# Mutational analysis of a minibinder against a bacterial glyoxalase-superfamily protein

The target is a bacterial protein of the glyoxalase/bleomycin resistance protein/dioxygenase superfamily, or possibly one domain of it.

Target sequence: MNVRDLGQARTYYDEFMPLVGFEIFFAADEEFSYRPAGGKPGTYLFFYPALEDGDYSRHRPGLQHLAFMVKTREEVDRLHEWAVKRGANVLYEPQEFPQYGPTYYAVFWEGPDGVTLEAVCHR

Starting minibinder, 88 residues: MSHLERWKLVAKYIEKDVKNVKASAYEKEEDGKKNVYLSVEDKDSGVKVDILVNRKNHDALTVYKDEKGNLIVGSADYLSGKVDVEIF

In silico complex, binder last:
């Protein structure tokens, strides 16, 4: 993940990632990363300073969005509440998306630098 | 930090985090190009998985043993749009 400001992004994701069951993997001068908490297996996610100025867009070649898998619909709802309290631009409030699957329940919002973030439960 | 040095650092953290694996990074010259590989070895089975890490910075990695004990190693760049972040 490229970010405009490594320190500001770290502050955001240090608050967000525990809500999806992740913790710091390591941090260094020019990057930070997260892993599943409690020794669980899963995705290692890495963040770096962007080398060029520019606005994020999910409509250009590159990252369309990040999707965070959560276990319950209640977790999706709590993440929506967290995002709203921080003044996030909510793209889609928590709702079913039957075009993606029979139990697909998700929220979509804009994170740091305008990146599209999703929290999704498949139940 | 060089491309190889960065991947050696990642390998050290993987080795610390994932039980009973060895991890390292190395360069290999192929078709006139220097490629960097991340290598993960299951200490229990001796099975070794090497993946090409064609960039200094990757967006995501997966390193774990599945329910059958098979070592799974993979990486992703954001070339295909959506990235799933999950706990297995």
């Amino acid at each position: 993940m490229n970010v405009r400001d490594l320190g500001q992004a770290r502050t955001y994701y240090d608050e967000f990632m525990p809500l999806v069951g992740f913790e710091i993997f390591f941090a260094a001068d020019e990057e930070f990363s997260y892993r599943p908490a409690g020794g669980k297996p899963g995705t290692y996610l890495f963040f770096y300073p962007a080398l060029e100025d520019g606005d994020y867009s999910r409509h250009r070649p590159g990252l369309q969005h990040l999707a965070f898998m959560v276990k319950t619909r209640e977790e999706v709802d709590r993440l929506h509440e967290w995002a709203v309290k921080r003044g996030a631009n909510v793209l889609y409030e928590p709702q079913e998306f039957p075009q993606y699957g029979p139990t697909y329940y998700a929220v979509f919002w804009e994170g740091p630098d305008g990146v599209t973030l999703e929290a999704v439960c498949h139940r | 930090m060089s491309h190889l040095e960065r991947w050696k650092l990642v390998a050290k953290y993987i080795e610390k985090d994932v039980k009973n694996v060895k991890a390292s990074a190395y360069e290999k010259e192929e078709d006139g190009k220097k490629n960097v590989y991340l290598s993960v070895e299951d200490k229990d089975s001796g099975v070794k998985v090497d993946i090409l890490v064609n960039r200094k910075n990757h967006d995501a990695l997966t390193v774990y043993k599945d329910e059958k004990g098979n070592l799974i190693v993979g990486s992703a760049d954001y070339l295909s749009g959506k990235v799933d972040v999950e706990i297995f």

The site consists mostly of β-strands and adjoining loops. The binder's first helix lies against target Phe25, Phe26 and Tyr44, its fourth strand pairs with the backbone of target Tyr44 and Phe46, and its sixth strand runs along target His65 to Met69. No binding measurements underlie this analysis; structures and outcomes alike are computed. Each mutant is compared with the working design, the best sequence up to that point.

## Tyr13 to His

Following mutation of Tyr13 to His in the first helix, the binder is predicted to bind the target more tightly. Both rings rest against target Phe25 and Phe26, so local contacts do not explain the gain. Elsewhere, binder Tyr78 gains a backbone hydrogen bond with target Leu63, and binder Arg6 leaves target Phe46, suggesting a small adjustment of the pose. His13 enters the working design.

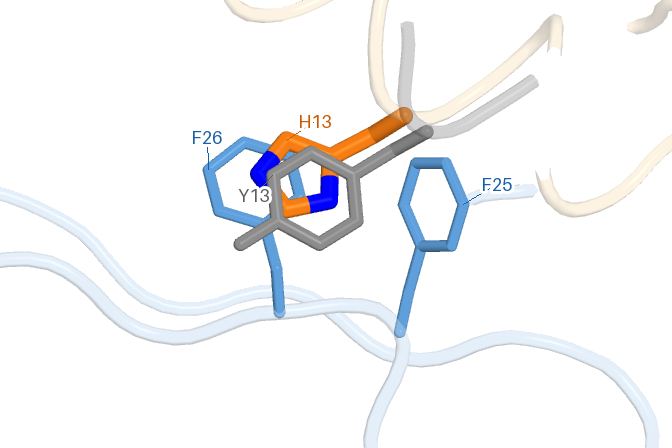
Tyr13 to His beside target Phe25 and Phe26, with the old side chain gray, the new one orange and target residues blue. Only one of the repeated predictions is pictured each time, with dashes for its possible hydrogen bonds; the discussion ignores those that don't recur across predictions.

## His58 to Ile

His58 to Ile, in the loop before the binder's fourth strand, strongly disfavors predicted binding. His58 forms a backbone hydrogen bond to target Tyr48, whereas the mutant cannot be placed reliably on the target. Isoleucine offers the same backbone groups, so that bond does not account for the result.

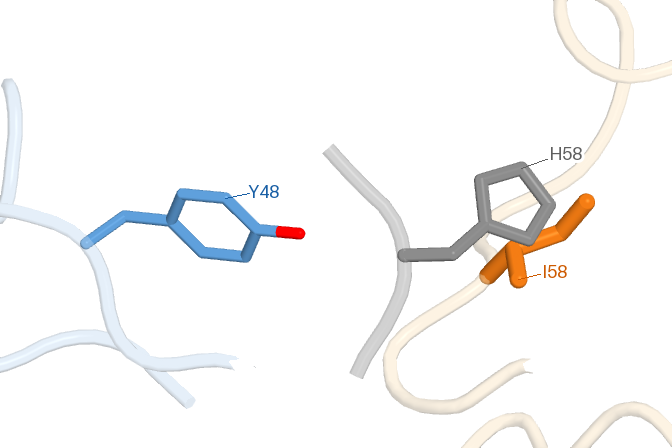
His58 to Ile near target Tyr48, with the mutant laid onto the earlier pose.

## Asp84 to Tyr

With Asp84 mutated to Tyr, interaction with the target is expected to be heavily disfavored. The aspartate, in the sixth strand, lies against target Met69, and no dependable complex emerges once it is replaced. A bulky ring may be hard to accommodate beside the paired strands, or the negative charge may matter.

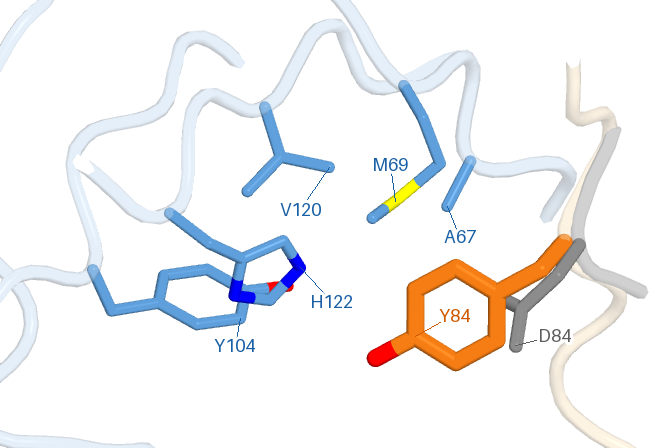
Asp84 to Tyr among target Ala67, Met69, Tyr104, Val120 and His122.

## Leu9 to Val, Tyr78 to Phe and Val85 to Phe

After mutation of Leu9 to Val, Tyr78 to Phe and Val85 to Phe, the binder is predicted to bind far less tightly, and its placement becomes uncertain. In the working design, Leu9 grazes target Phe26, Tyr78 contacts target Leu63 and Leu66, and Val85 sits among target Phe22, Thr43, Leu45 and Phe68. Phenylalanine could overfill that pocket, although the three effects cannot be separated.

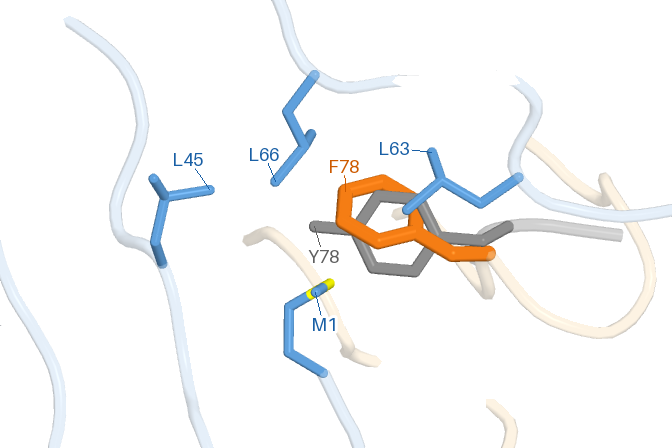
Tyr78 to Phe with target Met1, Leu45, Leu63 and Leu66.

## Leu61 to Ile

Leu61 to Ile, within the binder's fourth strand, disfavors binding in the model. The backbone hydrogen bond with target Tyr44 survives, but the side chain no longer reaches target Phe46. Helix contacts also shift: binder Arg6 and Trp7 now meet that ring, while binder Asp17 loses packing against target Phe25 and Arg35. Branching nearer the backbone appears to fit less well here.

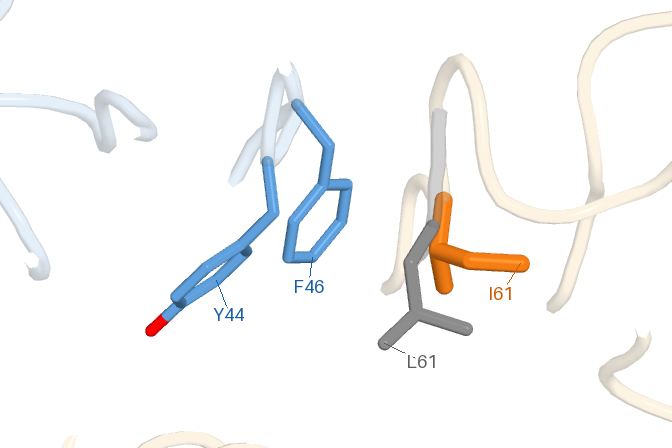
Leu61 to Ile beside target Tyr44 and Phe46.

## Asp17 to Glu, Lys82 to Arg and Ile87 to Gln

In the mutant combining Asp17 to Glu, Lys82 to Arg and Ile87 to Gln, the computed interaction is strongly disfavored, with no well-defined arrangement. Beforehand, Asp17 forms a salt bridge with target Arg35, Lys82 touches target His65, and Ile87 nestles against target Gly21, Phe22, Pro36 and Lys40. A polar amide may suit that largely nonpolar patch poorly, though either charge-preserving mutation could also contribute.

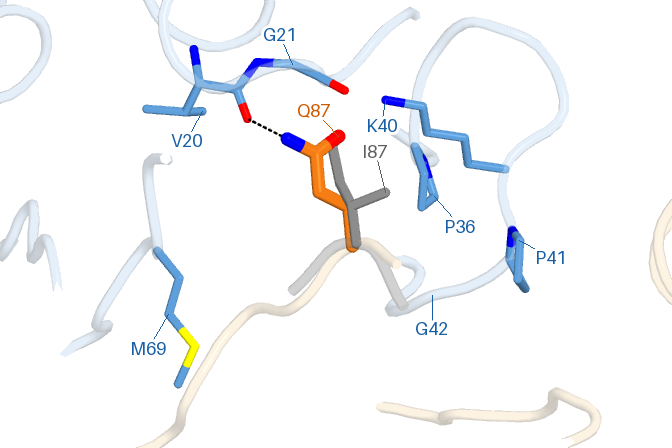
Ile87 to Gln near target Val20, Gly21, Pro36 and Lys40.

## Leu9 to Pro, Lys82 to Arg and Asp84 to Arg

Following Leu9 to Pro, Lys82 to Arg and Asp84 to Arg, the binder is expected to bind much more weakly. The original residues lie by target Phe26, His65 and Met69, respectively; the mutant has no trustworthy binding geometry. Proline tends to break helices, and Arg84 both enlarges the side chain and reverses its charge, so several causes are plausible.

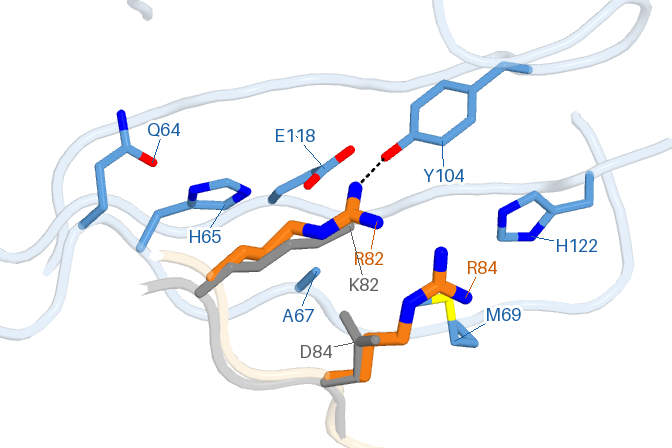
Lys82 to Arg and Asp84 to Arg near target His65, Met69, Tyr104 and Glu118.

## Asp17 to Trp

Asp17 to Trp, in the binder's first helix, greatly disfavors modelled binding. The aspartate contacts target Phe25, pairs with target Arg35 and hydrogen-bonds to target Tyr44, whereas the mutant finds no convincing position. Either the loss of these interactions or the bulk of the indole could be responsible, and this mutant alone cannot distinguish them.

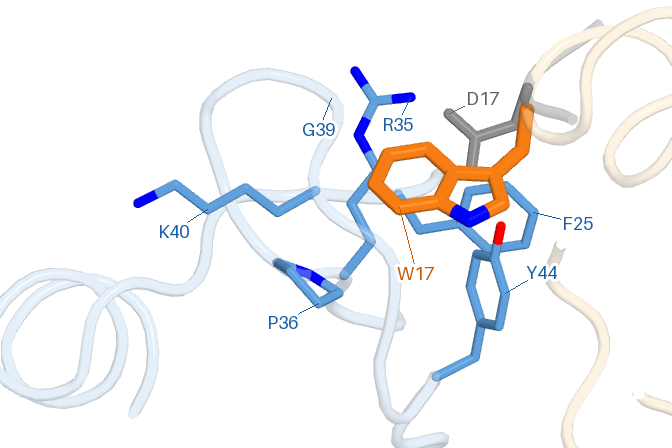
Asp17 to Trp, laid onto the earlier pose, near target Phe25, Arg35, Lys40 and Tyr44.

## Arg6 to Phe, Leu61 to Ala and Leu79 to Tyr

Under the combination of Arg6 to Phe, Leu61 to Ala and Leu79 to Tyr, the predicted interaction is severely disfavored, and the complex is poorly defined. In the working design, Arg6 forms a salt bridge with target Glu31 and a hydrogen bond to target Tyr48, Leu61 rests on target Phe46, and Leu79 shares a backbone hydrogen bond with target Gly62. Phenylalanine cannot replace the polar bonds of arginine, and alanine may leave a gap, but no single mutation can be blamed.

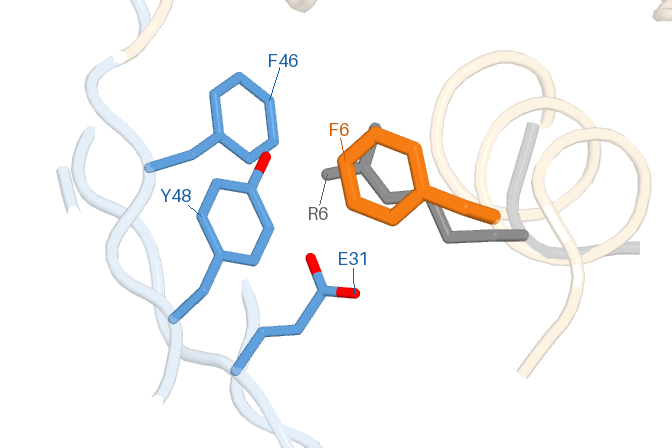
Arg6 to Phe, laid onto the earlier pose, beside target Glu31, Phe46 and Tyr48.

## Asp17 to Ala

Following mutation of Asp17 to Ala, the binder is predicted to bind the target more tightly. Alanine gives up the bonds to target Arg35 and Tyr44 and instead touches target Lys40 and Pro41. Along the helix, binder Trp7 gains target Phe46, binder Leu9 and Val10 gain target Phe25, and binder His13 leaves that ring and lies against target Arg35 and Tyr44.

The salt bridge is thus dispensable in the model. A small side chain may let the helix settle differently, which would point to bulk as the problem with tryptophan. Ala17 joins His13 in the working design.

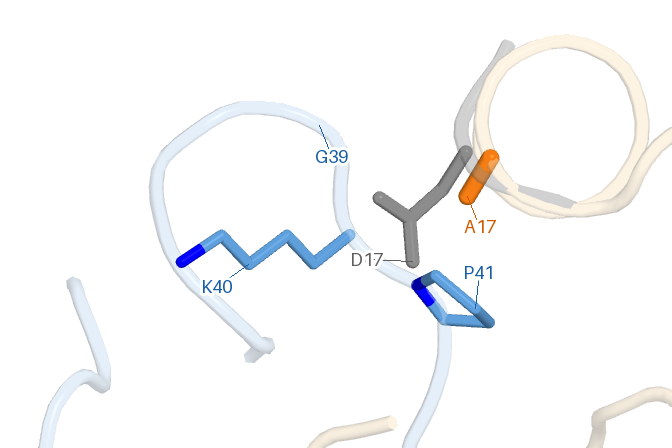
Asp17 to Ala near target Gly39, Lys40 and Pro41, with the previous binder laid onto the new pose.

## His13 to Arg, Asp59 to Phe and Val83 to Ile

Together, His13 to Arg, Asp59 to Phe and Val83 to Ile strongly disfavor computed binding and leave the binder's position unresolved. Before mutation, His13 lies against target Arg35 and hydrogen-bonds to target Tyr44, Asp59 bonds to the backbone of target Met1 and Phe46, and Val83 fits against target Leu63 and Leu66. An arginine next to target Arg35 could be repelled, and the two larger strand residues could crowd the backbone pairing. Their separate contributions are unknown.

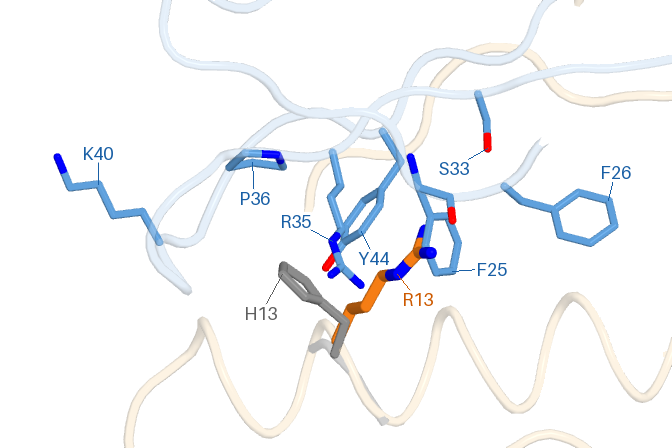
His13 to Arg, laid onto the earlier pose, near target Phe25, Phe26, Arg35 and Tyr44.

## Tyr78 to Glu

With Tyr78 mutated to Glu, interaction with the target is expected to be greatly disfavored. This loop position has no consistent target contact in either the current working design or the mutant, so there is no local explanation. Farther away, binder His58 loses its backbone bond to target Tyr48 and binder Leu61 its packing against target Tyr44, while binder Asp84 meets target Phe22 and Thr43. These changes suggest that the binder's strands have slipped on the target.

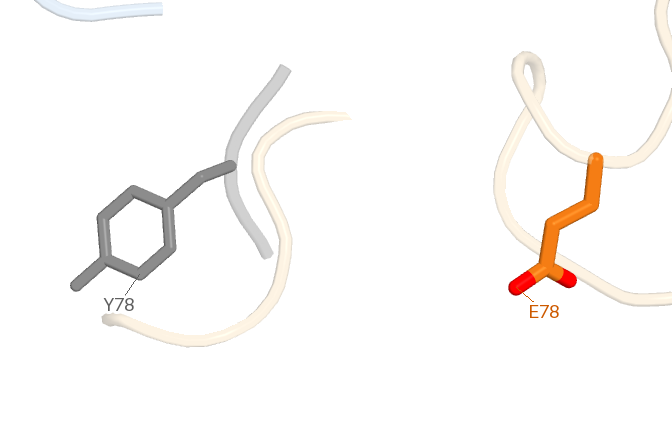
Tyr78 to Glu, with the previous binder laid onto the new pose and no target residue close enough to be drawn.

## Ile14 to Val, Asp59 to Thr and Glu86 to Asn

After Ile14 to Val, Asp59 to Thr and Glu86 to Asn, the binder is predicted to bind far less tightly. Val14 preserves the helix contact with target Tyr44. Thr59 keeps the backbone pairing with target Phe46 but exchanges a hydrogen bond to target Met1 for packing. The clearest local loss is in the terminal loop, where Glu86 bonds to target Thr43 and touches target Met69, whereas Asn86 makes no lasting contact. Binder His58 also loses its bond to target Tyr48. Loosening of the terminal loop may contribute, although that mutation is not tested alone.

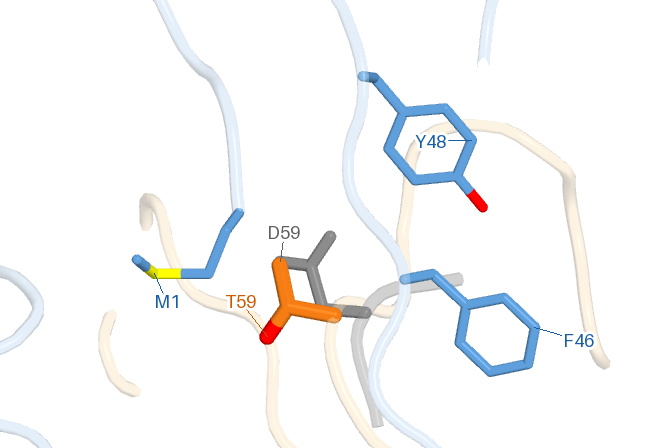
Asp59 to Thr beside target Met1, Phe46 and Tyr48.

## His58 to Ile, Asp59 to Val and Tyr78 to Glu

The combination of His58 to Ile, Asp59 to Val and Tyr78 to Glu strongly favors predicted binding. Ile58 retains the backbone bond to target Tyr48 and adds packing against target Phe46. Val59 keeps its strand pairing and lies against target Met1 instead of hydrogen-bonding to it. Glu78 and binder Ser80 both gain backbone bonds with target Leu63, and binder Val85 gains contact with target Leu45.

Adjacent nonpolar, β-branched residues plausibly suit both the extended backbone and the hydrophobic surface it meets. Yet Ile58 alone fares very badly in an earlier working design, as does Glu78 alone in this one. The gain therefore appears to depend on context, and it cannot be assigned to Val59, which is never tested singly. All three mutations enter the working design.

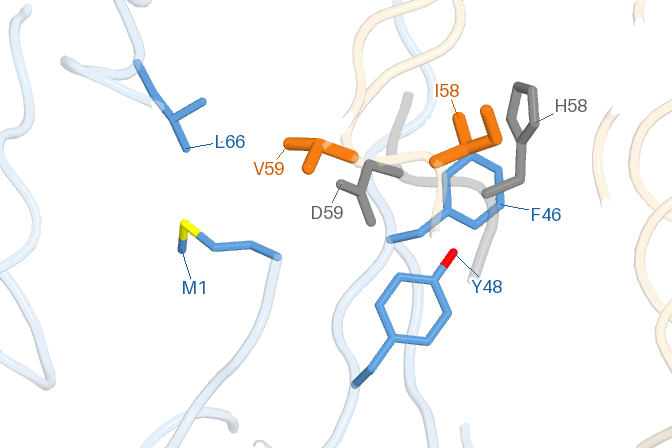
Asp59 to Val and His58 to Ile among target Met1, Phe46, Tyr48 and Leu66.

## Trp7 to Ser, Gly81 to Leu and Val83 to Leu

In the mutant carrying Trp7 to Ser, Gly81 to Leu and Val83 to Leu, the modelled interaction is heavily disfavored. Serine loses the contact that the helix tryptophan makes with target Phe46. Leu81 and Leu83 maintain their backbone bonds to target Gln64, His65 and Ala67, but Leu83 touches target Leu66 without reaching target Leu63. Reduced nonpolar packing is one possible cause, and strain from replacing a flexible loop glycine is another.

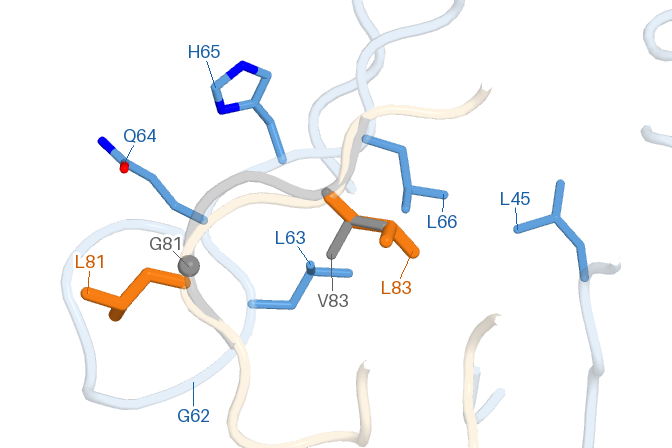
Val83 to Leu and Gly81 to Leu near target Leu45, Leu63, Gln64, His65 and Leu66.

## Val85 to Ser

Following mutation of Val85 to Ser, the binder is expected to bind much less tightly. Valine occupies the pocket formed by target Phe22, Thr43, Leu45 and Phe68 while its backbone pairs with target Ala67 and Met69. Serine instead hydrogen-bonds to the backbone of target Val20 and Gly21, and binder Ser80, Gly81 and Lys82 lose their contacts with target Leu63, Gln64 and His65. A small polar group appears unable to anchor the sixth strand in this hydrophobic pocket, so the whole segment probably shifts.

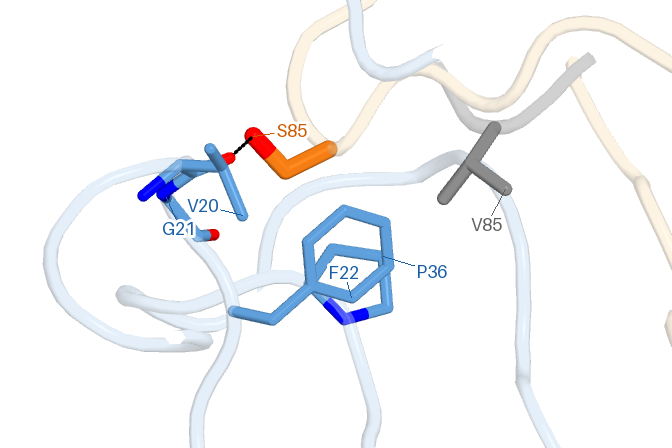
Val85 to Ser near target Val20, Gly21, Phe22 and Pro36, with the previous binder laid onto the new pose.

## Ile14 to Asp, Glu86 to Tyr and Ile87 to Val

Ile14 to Asp, Glu86 to Tyr and Ile87 to Val together severely disfavor computed binding, and no reliable complex is obtained. In the working design, Ile14 rests on target Tyr44, Glu86 contacts target Thr43 and Met69, and Ile87 covers the patch around target Phe22 and Pro36. A charge against an aromatic ring may be costly, but the two loop mutations could matter as much.

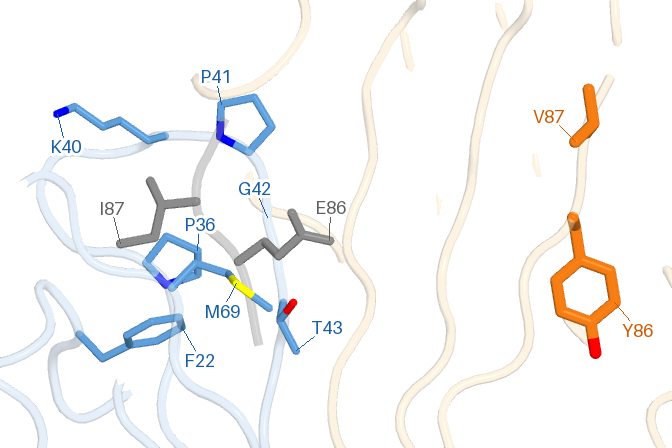
Ile87 to Val and Glu86 to Tyr, laid onto the earlier pose, near target Phe22, Pro36, Thr43 and Met69.

## Ile87 to Leu

With Ile87 mutated to Leu, the predicted interaction is essentially unaffected. Leucine keeps the contacts with target Gly21, Phe22 and Pro36 and gives up target Lys40. This loop position seems to tolerate different branching when size and hydrophobicity are conserved. The working design retains Ile87.

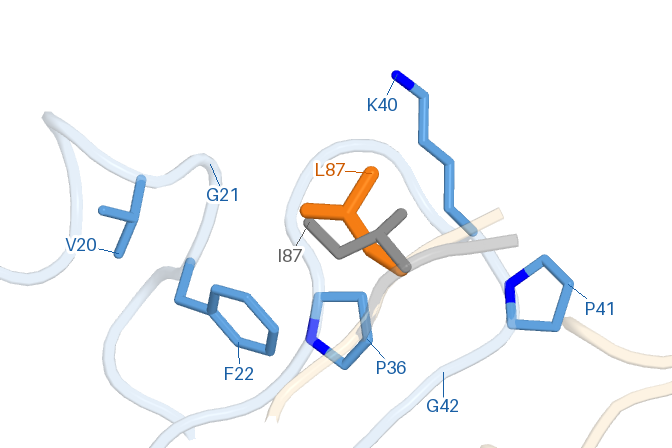
Ile87 to Leu beside target Gly21, Phe22, Pro36 and Lys40.

## The final design and the requirements of the site

The best design overall carries Tyr13 to His, Asp17 to Ala, His58 to Ile, Asp59 to Val and Tyr78 to Glu. It is predicted to bind far better than the starting minibinder, and its interface is modelled with confidence.

Final sequence: MSHLERWKLVAKHIEKAVKNVKASAYEKEEDGKKNVYLSVEDKDSGVKVDILVNRKNIVALTVYKDEKGNLIVGSADELSGKVDVEIF

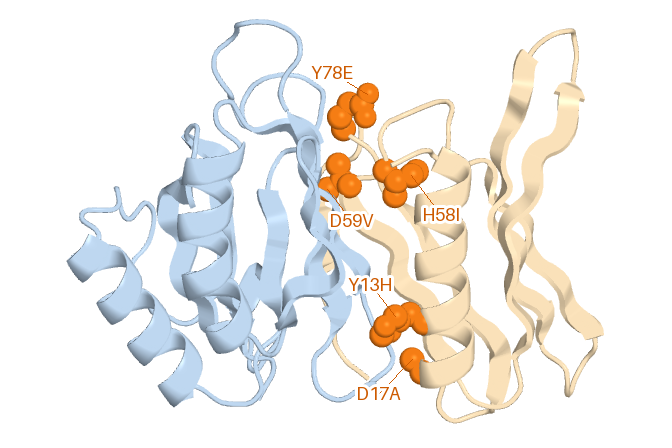
The final complex, with the target pale blue, the binder pale orange and side chains that differ from the start as orange spheres.

The predictions favor a binder that pairs its backbone with two stretches of the target and supports that pairing with closely fitting nonpolar side chains. Binder residues 59 to 63 follow target Gly42 to Phe46, and binder residues 78 to 85 follow target Leu63 to Met69. Binder position 85 favors a compact hydrophobic residue such as valine, and position 87 accepts isoleucine or leucine. Leucine is preferred to isoleucine at 61. Ile58, Val59 and Glu78 are favored as a set, and Val83 is best retained, although it is varied only in combinations.

On the binder's helix, the models favor histidine over tyrosine at 13 and a small residue at 17. Binder Trp7, Leu9, Val10 and Ile14 supply a nonpolar face for target Phe25, Tyr44 and Phe46, while binder Arg6 pairs with target Glu31.

The predictions argue against large aromatic residues at binder positions 17 and 84, against serine at 85, and against introducing Ile58 or Glu78 in isolation. Proline in the helix and polar residues at 7, 14 or 87 also warrant caution, though that evidence comes only from mutants with several changes.